# Designing a minibinder against ribosomal protein eL30

The target was the eukaryotic large ribosomal subunit protein eL30.

Target sequence: MVAAKKTKKSLESINSRLQLVMKSGKYVLGYKQTLKMIRQGKAKLVILANNCPALRKSEIGYYAMLAKTGVHHYSGNNIELGTACGKYYRVCTLAIIDPGDSDIIRSMPEQTGEK

Starting binder sequence: GELERFIREEIDEITELAEKILSKEEFEEFLEIAEIYRNDSRKRVEAVQKFFFRVPYSEEYAEEFAEIEDKIIEMAEAVKNQ

The two are predicted to dock like this:
Amino acid sequence: MVAAKKTKKSLESINSRLQLVMKSGKYVLGYKQTLKMIRQGKAKLVILANNCPALRKSEIGYYAMLAKTGVHHYSGNNIELGTACGKYYRVCTLAIIDPGDSDIIRSMPEQTGEK
Amino acid sequence: GELERFIREEIDEITELAEKILSKEEFEEFLEIAEIYRNDSRKRVEAVQKFFFRVPYSEEYAEEFAEIEDKIIEMAEAVKNQ
């Protein structure tokens, strides 16, 4: 059986790729820095926790659409996302600037609203 | 100096939000935790981080929790860069 690509909803797969970004890449955490990186064209991928407030998701989505930045809706909450980043605080939003050795960006399906 | 002022101001803002969103018992606990290390910004930030990492999340106050989250992230980065 060909190893089907792990679905975009697998936390373990995403967490491993995210940890590699934390180790080998460049990123920002938090809404303000994420929005700043999107506007500057530096964000390659944005990750939103499943409990990110709807207003913040809408704003990030709008600016990401204009910048053609991919948005991944993480299946876990901001505790799980913060823990996946190796932090002892909640993170509902982050941007990947440079994936480093991680294939996290290549592994993403099409962005929301695109086929 | 500048770090201590920034941390004090961010925690003051977190306190205003916390009074709105926490139960009476939770808010009193937060005030005690934030006061213990008022003269040690690194320990103060760590204590506030740990408190909000364990406090129950509320969808009713999702924006306020997210605002506190952003402030905590900025404080954590500020003390790390010292």

Every structure and binding outcome described here was computed, and none was measured.

## Helices 3 and 4 against the target

The first step made three changes to the starting binder, the initial baseline: E59K, D70L and K80D. E59, in a loop, had no lasting contact. On helix 4, D70 lay against target Y31, hydrogen-bonded to its backbone and formed a salt bridge with target R56, while K80 sat near the like charge of target K87. The variant was predicted to bind far more weakly and could not be placed reliably on the target, so it was dropped. Leucine can make neither of the polar contacts of D70, a plausible cause, though the three changes were not separated.

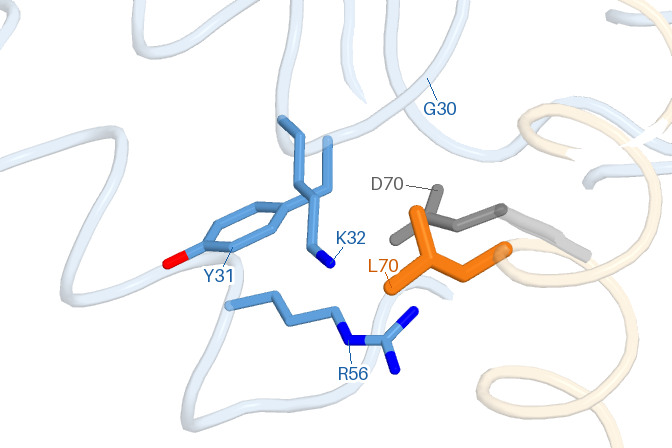
The D70L site, with the old side chain in gray, the new one in orange, and target G30, Y31, K32 and R56 in blue. These views use one predicted model apiece and draw its polar contacts as dashes; the text counts only contacts that most of the models share.

Step 2 combined R8Q, F53M and K80E. R8 on helix 1 was outside the interface, and K80 still faced target K87. F53 on helix 3 rested on target I79, Y88, Y89 and R90, with a backbone hydrogen bond to R90. This set was predicted to improve binding and became the baseline. Q8 stayed out of contact, M53 kept I79 and Y89, E80 paired with K87, and binder E77 gained a hydrogen bond to target Q33. Turning a repulsion into an attraction is an appealing explanation, but the credit belongs to the set.

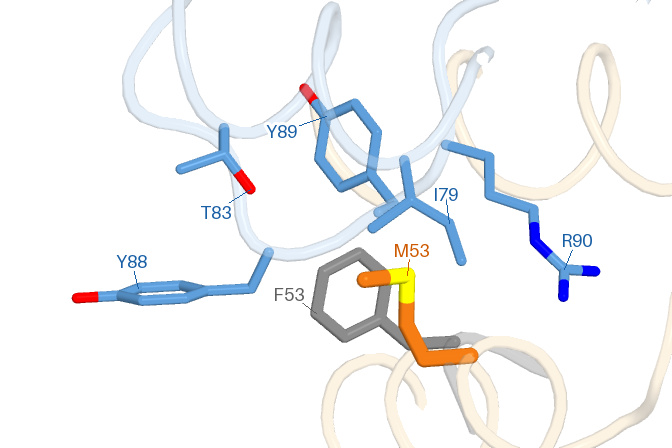
F53M among target I79, T83, Y88, Y89 and R90.

Step 3 tried Q49K alone, at a helix 3 glutamine that leaned on target Y89. Predicted binding was essentially unchanged, and the baseline stood. The lysine also leaned on Y89, and binder I73 picked up target V91. Both side chains can offer an aromatic ring a run of methylene groups, which may be why the swap mattered so little.

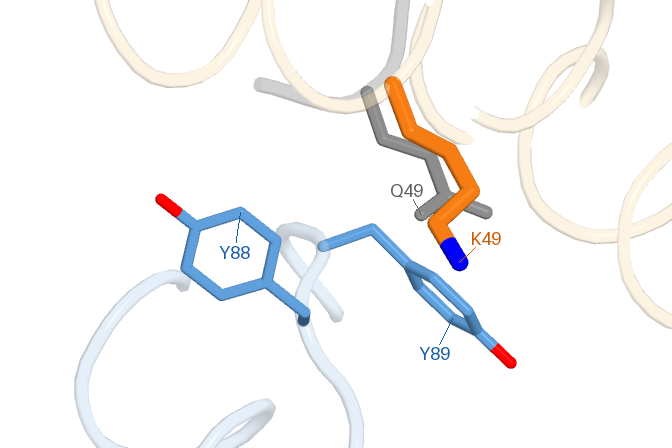
Q49K beside target Y88 and Y89.

Step 4 paired M53E with I73V. The methionine had covered target I79 and Y89, and the isoleucine, on helix 4, target L29 and Y89. The pair was expected to hurt and was set aside. V73 kept both partners, but E53 only grazed target Y88 and R90. Although binder E46 and Q49 reached Y88, helix 4 lost contacts with target V91 and Y89 and the salt bridge from D70. A carboxylate probably suited this hydrophobic patch poorly, and the shorter valine may have contributed.

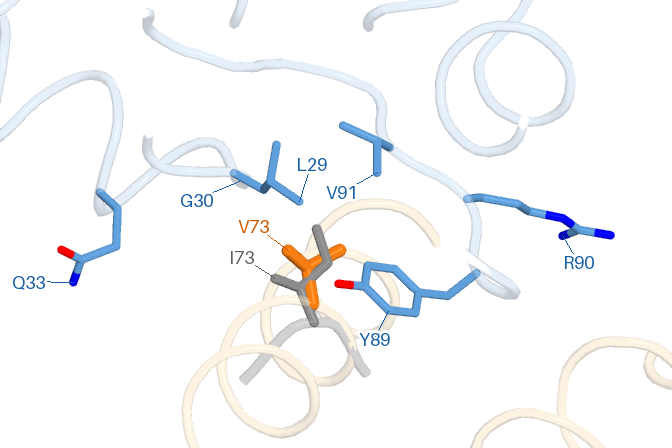
I73V with target L29, Y89, V91 and their neighbours.

Step 5 brought V55L, A66K and I72E. The backbone of V55, in the loop after helix 3, hydrogen-bonded to target R90. On helix 4, A66 nestled against target P53 and R56, with a backbone hydrogen bond to the latter, and I72 touched target Y89. The result was a much poorer predicted binder, with no dependable bound arrangement, and was discarded. A lysine beside an arginine, or an acid against a tyrosine ring, could each have been responsible.

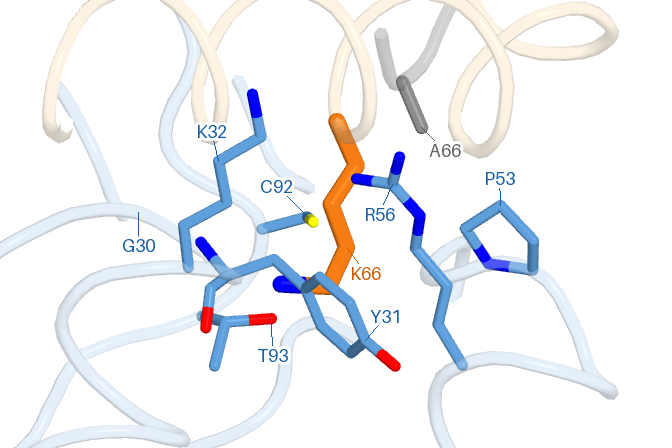
A66K, with the variant laid onto the earlier design's pose, near target Y31, P53, R56 and C92.

## Helix 3 beside the target's tyrosine pair

In step 6 the changes were N39D, Q49M and A62M. Loop residue N39 had no steady partner, Q49 touched target Y89, and A62 on helix 4 sat on target P53. Together they were predicted to weaken binding, and none was kept. D39 remained free and M49 held Y89, but M62 merely brushed target N51 and P53. The long methionine may have fitted badly where a methyl group had been enough.

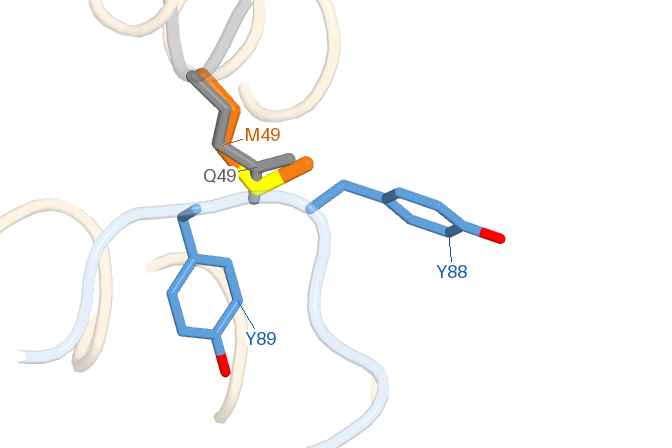
Q49M next to target Y88 and Y89.

Step 7 used Q49M again, now with E29Q on helix 2 and E46L on helix 3. Of the old residues, only Q49 was in regular contact, with target Y89. The variant was predicted to bind about as well as the baseline, which stayed. M49 spanned target Y88 and Y89, while the other two found no partner. Methionine therefore seemed tolerable at 49, shifting suspicion for the previous result toward A62M.

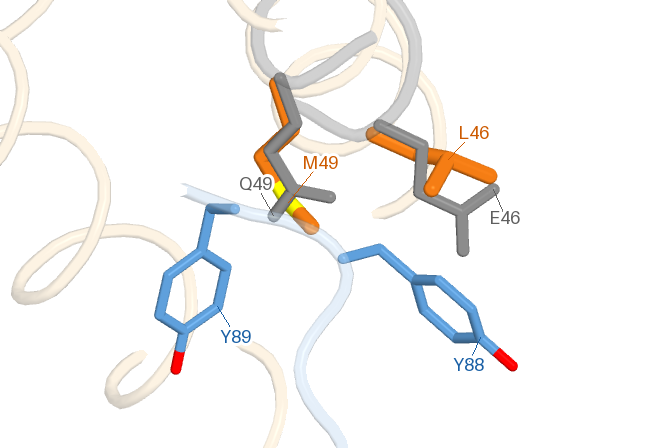
Q49M and E46L, shown with target Y88 and Y89.

Step 8 replaced the same glutamine, still on target Y89, through the single change Q49F. This was predicted to impair binding and was not adopted. F49 reached both target Y88 and Y89, but binder M53 lost its hold on Y89. The rigid ring apparently made its contacts at a neighbour's expense.

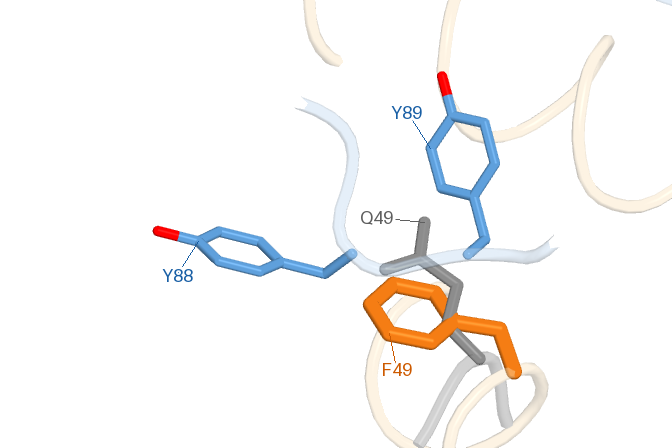
Q49F alongside target Y88 and Y89.

## Along helix 4

Step 9 was E63M. This glutamate, early in helix 4, lay against target P53 and L55 and formed a salt bridge with target R56. The change was predicted to strengthen binding and was carried forward. M63 rested on P53 and R56, and binder Y57 gained a hydrogen bond to the backbone of target N51. Binder A66 lost its hydrogen bond to R56, and D70 its packing against target Y31. Exposed salt bridges often yield little once the cost of shedding water is paid, so nonpolar contact with the proline and the arginine's stem may have been worth more.

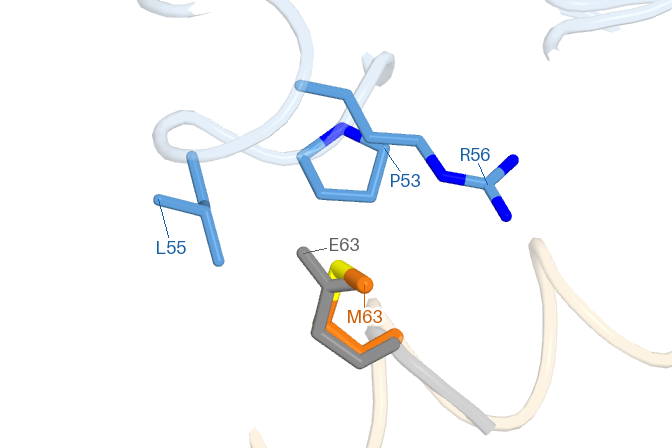
E63M with target P53, L55 and R56.

Step 10 changed three helix 4 residues: A66Y, E67Q and E77L. A66 was seated on target P53 and R56, whereas E67 only skimmed R56 and E77 only skimmed target L29. The combination was predicted to diminish binding sharply and was rejected. Y66 hydrogen-bonded to target N51 and touched target P53 and C92, while Q67 and L77 stayed marginal. However, binder Y57 lost N51 and M63 lost R56, suggesting that the bulky tyrosine had displaced useful contacts.

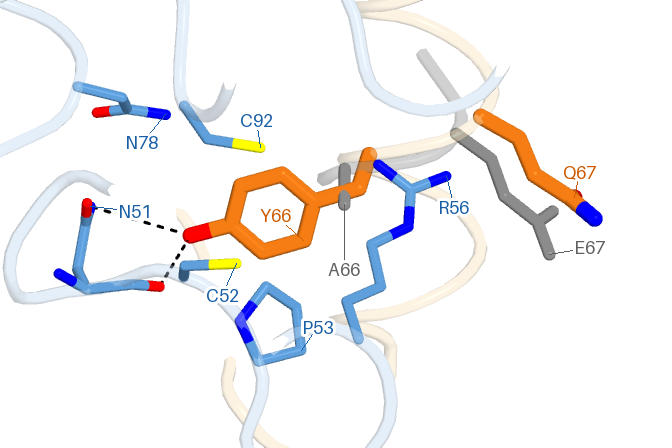
A66Y and E67Q amid target N51, P53, R56, N78 and C92.

In step 11, E80D shortened the acid that paired with target K87. It was expected to make no real difference, and E80 was retained. The aspartate had no persistent contact, so this salt bridge looked dispensable. If position 80 helped in step 2, removing the positive charge may have mattered more than forming the pair.

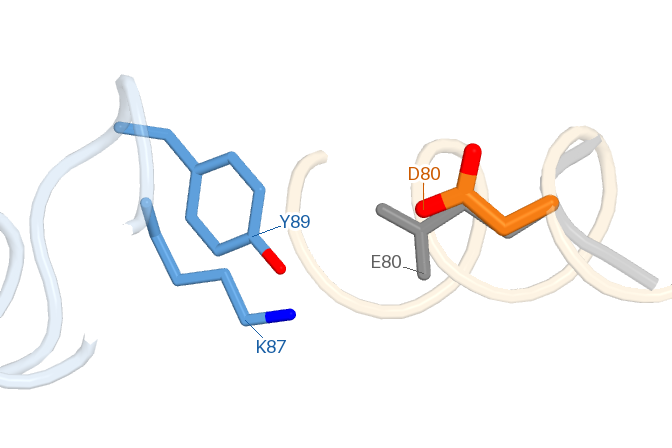
E80D near target K87 and Y89.

Step 12 introduced M53Y, A66D and E77M. M53 had rested on target I79 and Y89, A66 on target P53 and R56, and E77 lightly on target L29. The variant was a far poorer predicted binder and went no further. Y53 touched target Y88, Y89 and R90 but left I79, D66 formed a salt bridge with R56, and M77 stayed peripheral. Binder E69 gained a salt bridge to R90 while losing target N78 and V91, and binder Y57 lost its hydrogen bond to target N51. The new ion pairs apparently could not repay what was disturbed.

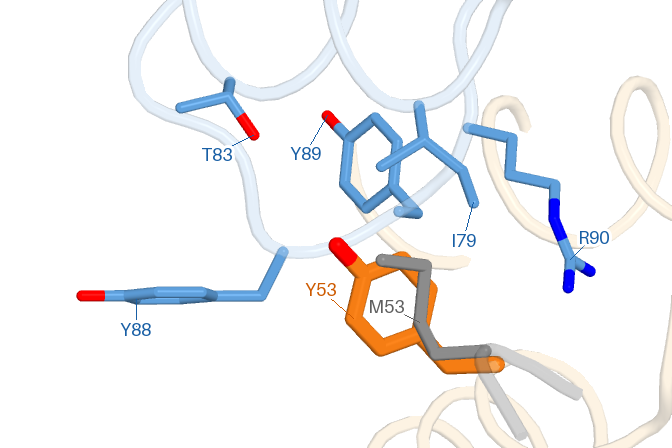
M53Y against target I79, T83, Y88, Y89 and R90.

## Helix 3 and the target's Y88 loop

Step 13 joined I21V with Q49G. I21 on helix 1 was clear of the target, and Q49 lay on target Y89. The pair was predicted to boost binding greatly and became the baseline. V21 made no contact and G49 hardly met the tyrosines, yet binder V45, E46 and K50 all closed onto target Y88. Glycine usually costs a helix some stability, but here removing a side chain probably let Y88 settle against the surrounding turns. An indirect contribution from I21V could not be excluded.

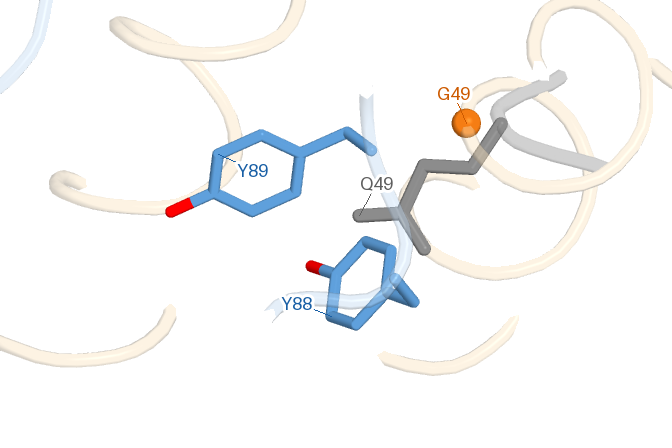
Q49G facing target Y88 and Y89.

Step 14 tested V45N and M53V. In this baseline V45 touched target Y88, and M53 reached target I79, Y88, Y89 and R90, with a backbone hydrogen bond to R90. The changes were expected to hurt badly and were left behind. N45 hydrogen-bonded to Y88 in place of packing, and V53 kept only I79 and Y89. Both changes thinned the nonpolar cover around Y88, the likely reason for the loss.

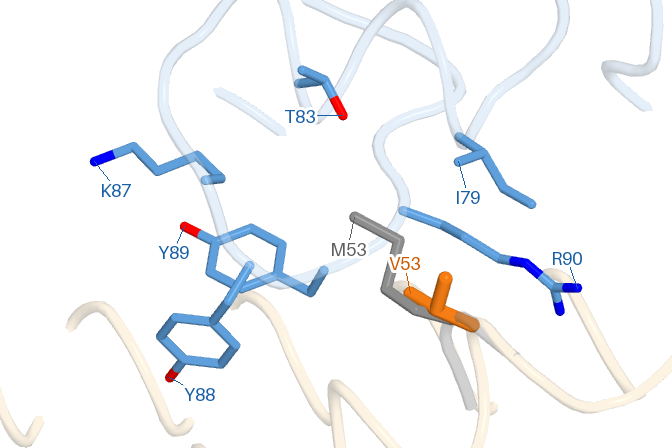
M53V surrounded by target I79, T83, K87, Y88, Y89 and R90.

## The middle of helix 4

Step 15 made E67D and E69R. E67 was at the edge of target R56. E69 hydrogen-bonded to target N78 and the backbone of target C92, and lay along target R90, V91 and C92. Binding was predicted to weaken, so the baseline held. D67 gained a salt bridge with R56, but R69 retained only R90, and binder A66 slipped off target P53. Arginine cannot accept hydrogen bonds as a carboxylate does, which probably outweighed the new pairing.

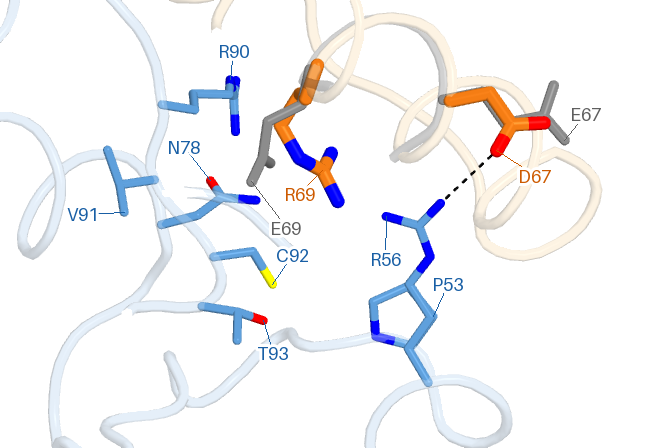
E69R and E67D with target R56, N78, R90, V91 and C92.

Step 16 combined the reversal M63E with A66L, at two residues that both touched target P53 and R56. Predicted binding stayed about level, and neither change was adopted. E63 paired with R56, and L66 reached target Y31, R56 and C92. Binder D70 traded its salt bridge for contacts with target G30 and Y31. Since methionine had earlier been preferred at 63, the leucine may have offset its loss.

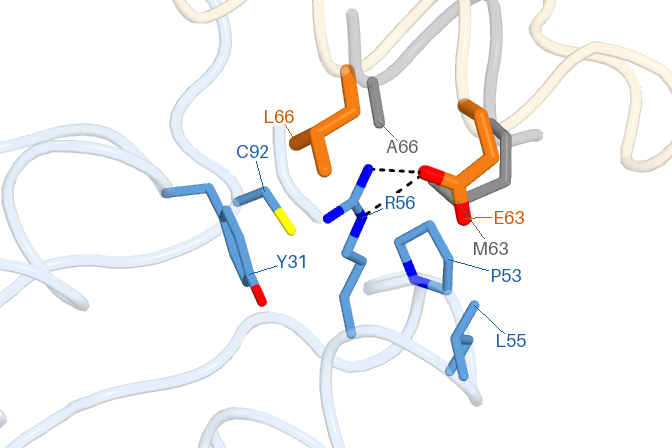
A66L and M63E beside target Y31, P53, L55, R56 and C92.

Step 17 was E67L, at a glutamate with only a glancing contact to target R56. It was expected neither to help nor to hurt, and E67 stayed. The leucine was just as marginal, consistent with a position on the rim of the interface.

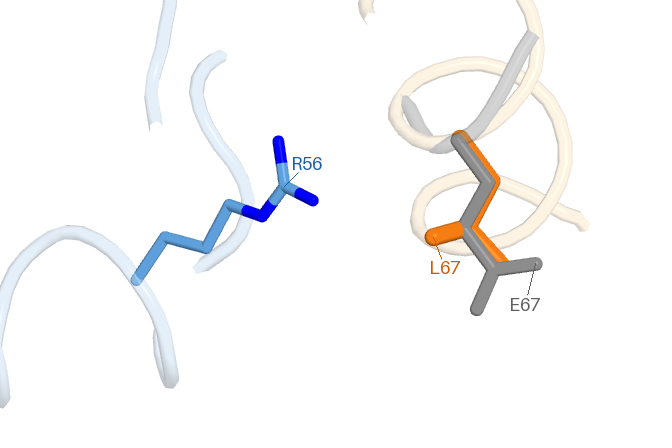
E67L and target R56.

## The tyrosine patch and the proline patch

Step 18 comprised G49Q, M63E and F65M. G49 had scarcely met target Y88 and Y89, M63 rested on target P53 and R56, and F65 on helix 4 had no stable contact. The set was predicted to impair binding severely and was dropped. Q49 returned to Y89, E63 touched P53 and paired with R56, and M65 grazed target R90. Binder V45, E46 and K50 all lost Y88, supporting the idea that glutamine obstructed this packing, although M63E may have added to the cost.

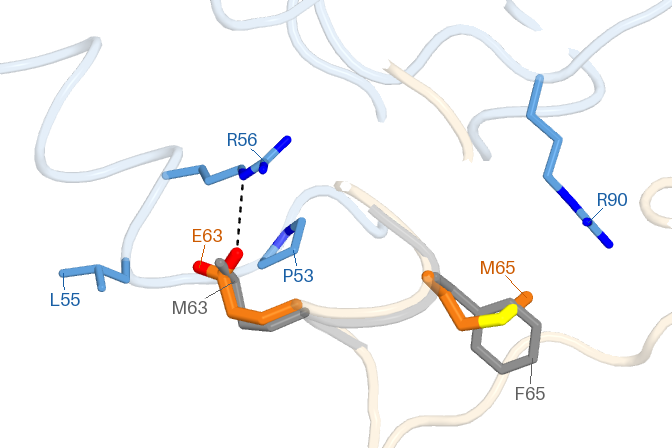
M63E and F65M with target P53, L55, R56 and R90.

Step 19 made only G49V, at the glycine lying just off target Y88 and Y89. It gave a poorer predicted binder, and glycine was kept. V49 touched both tyrosines, but binder V45, K50 and M53 lost Y88. This isolated change was the clearest sign that empty space at 49 was worth more than direct contact.

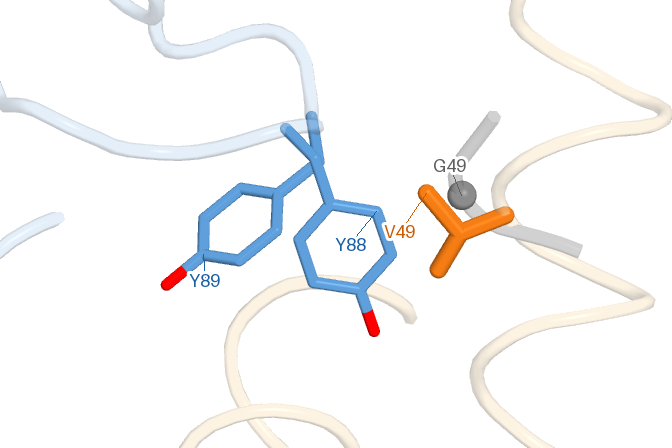
G49V opposite target Y88 and Y89.

## The whole interface

The best design was the baseline set in step 13, carrying R8Q, I21V, Q49G, F53M, E63M and K80E. It was a far better predicted binder than the start, with a confidently modelled interface.

Final binder sequence: GELERFIQEEIDEITELAEKVLSKEEFEEFLEIAEIYRNDSRKRVEAVGKFFMRVPYSEEYAMEFAEIEDKIIEMAEAVENQ

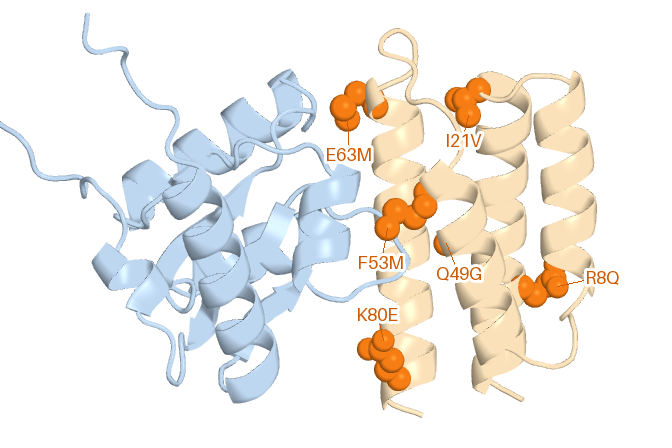
The final complex, with the target in pale blue, the binder in pale orange, and side chains that differ from the start as orange spheres.

On helix 3, the predictions favored room for target Y88: glycine at binder position 49, with V45, E46 and K50 around the ring, and a flexible, nonpolar methionine at 53 reaching from target I79 to R90. Backbone hydrogen bonds from binder F52, M53 and V55 held R90, while binder I72, I73 and A76 gave target Y89 a hydrophobic surface.

On helix 4, they favored glutamate at 69 for target N78 and the C92 backbone, and aspartate at 70 near target R56. Around target P53 they favored alanine at 62, methionine at 63 and alanine at 66, where leucine was also tolerated alongside M63E. Binder Y57 bonded to target N51 and E74 paired with target K32, though neither was varied. Position 67 and the salt bridge from 80 seemed to matter little.

The predictions argued against filling the space at 49. With less certainty, because the changes came in groups, they also disfavored charge at 53, 66 or 72, a short side chain at 53, a polar one at 45, methionine at 62, tyrosine at 66, and losing the acids at 69 or 70. A new contact was seldom expected to help when it cost neighbouring residues theirs.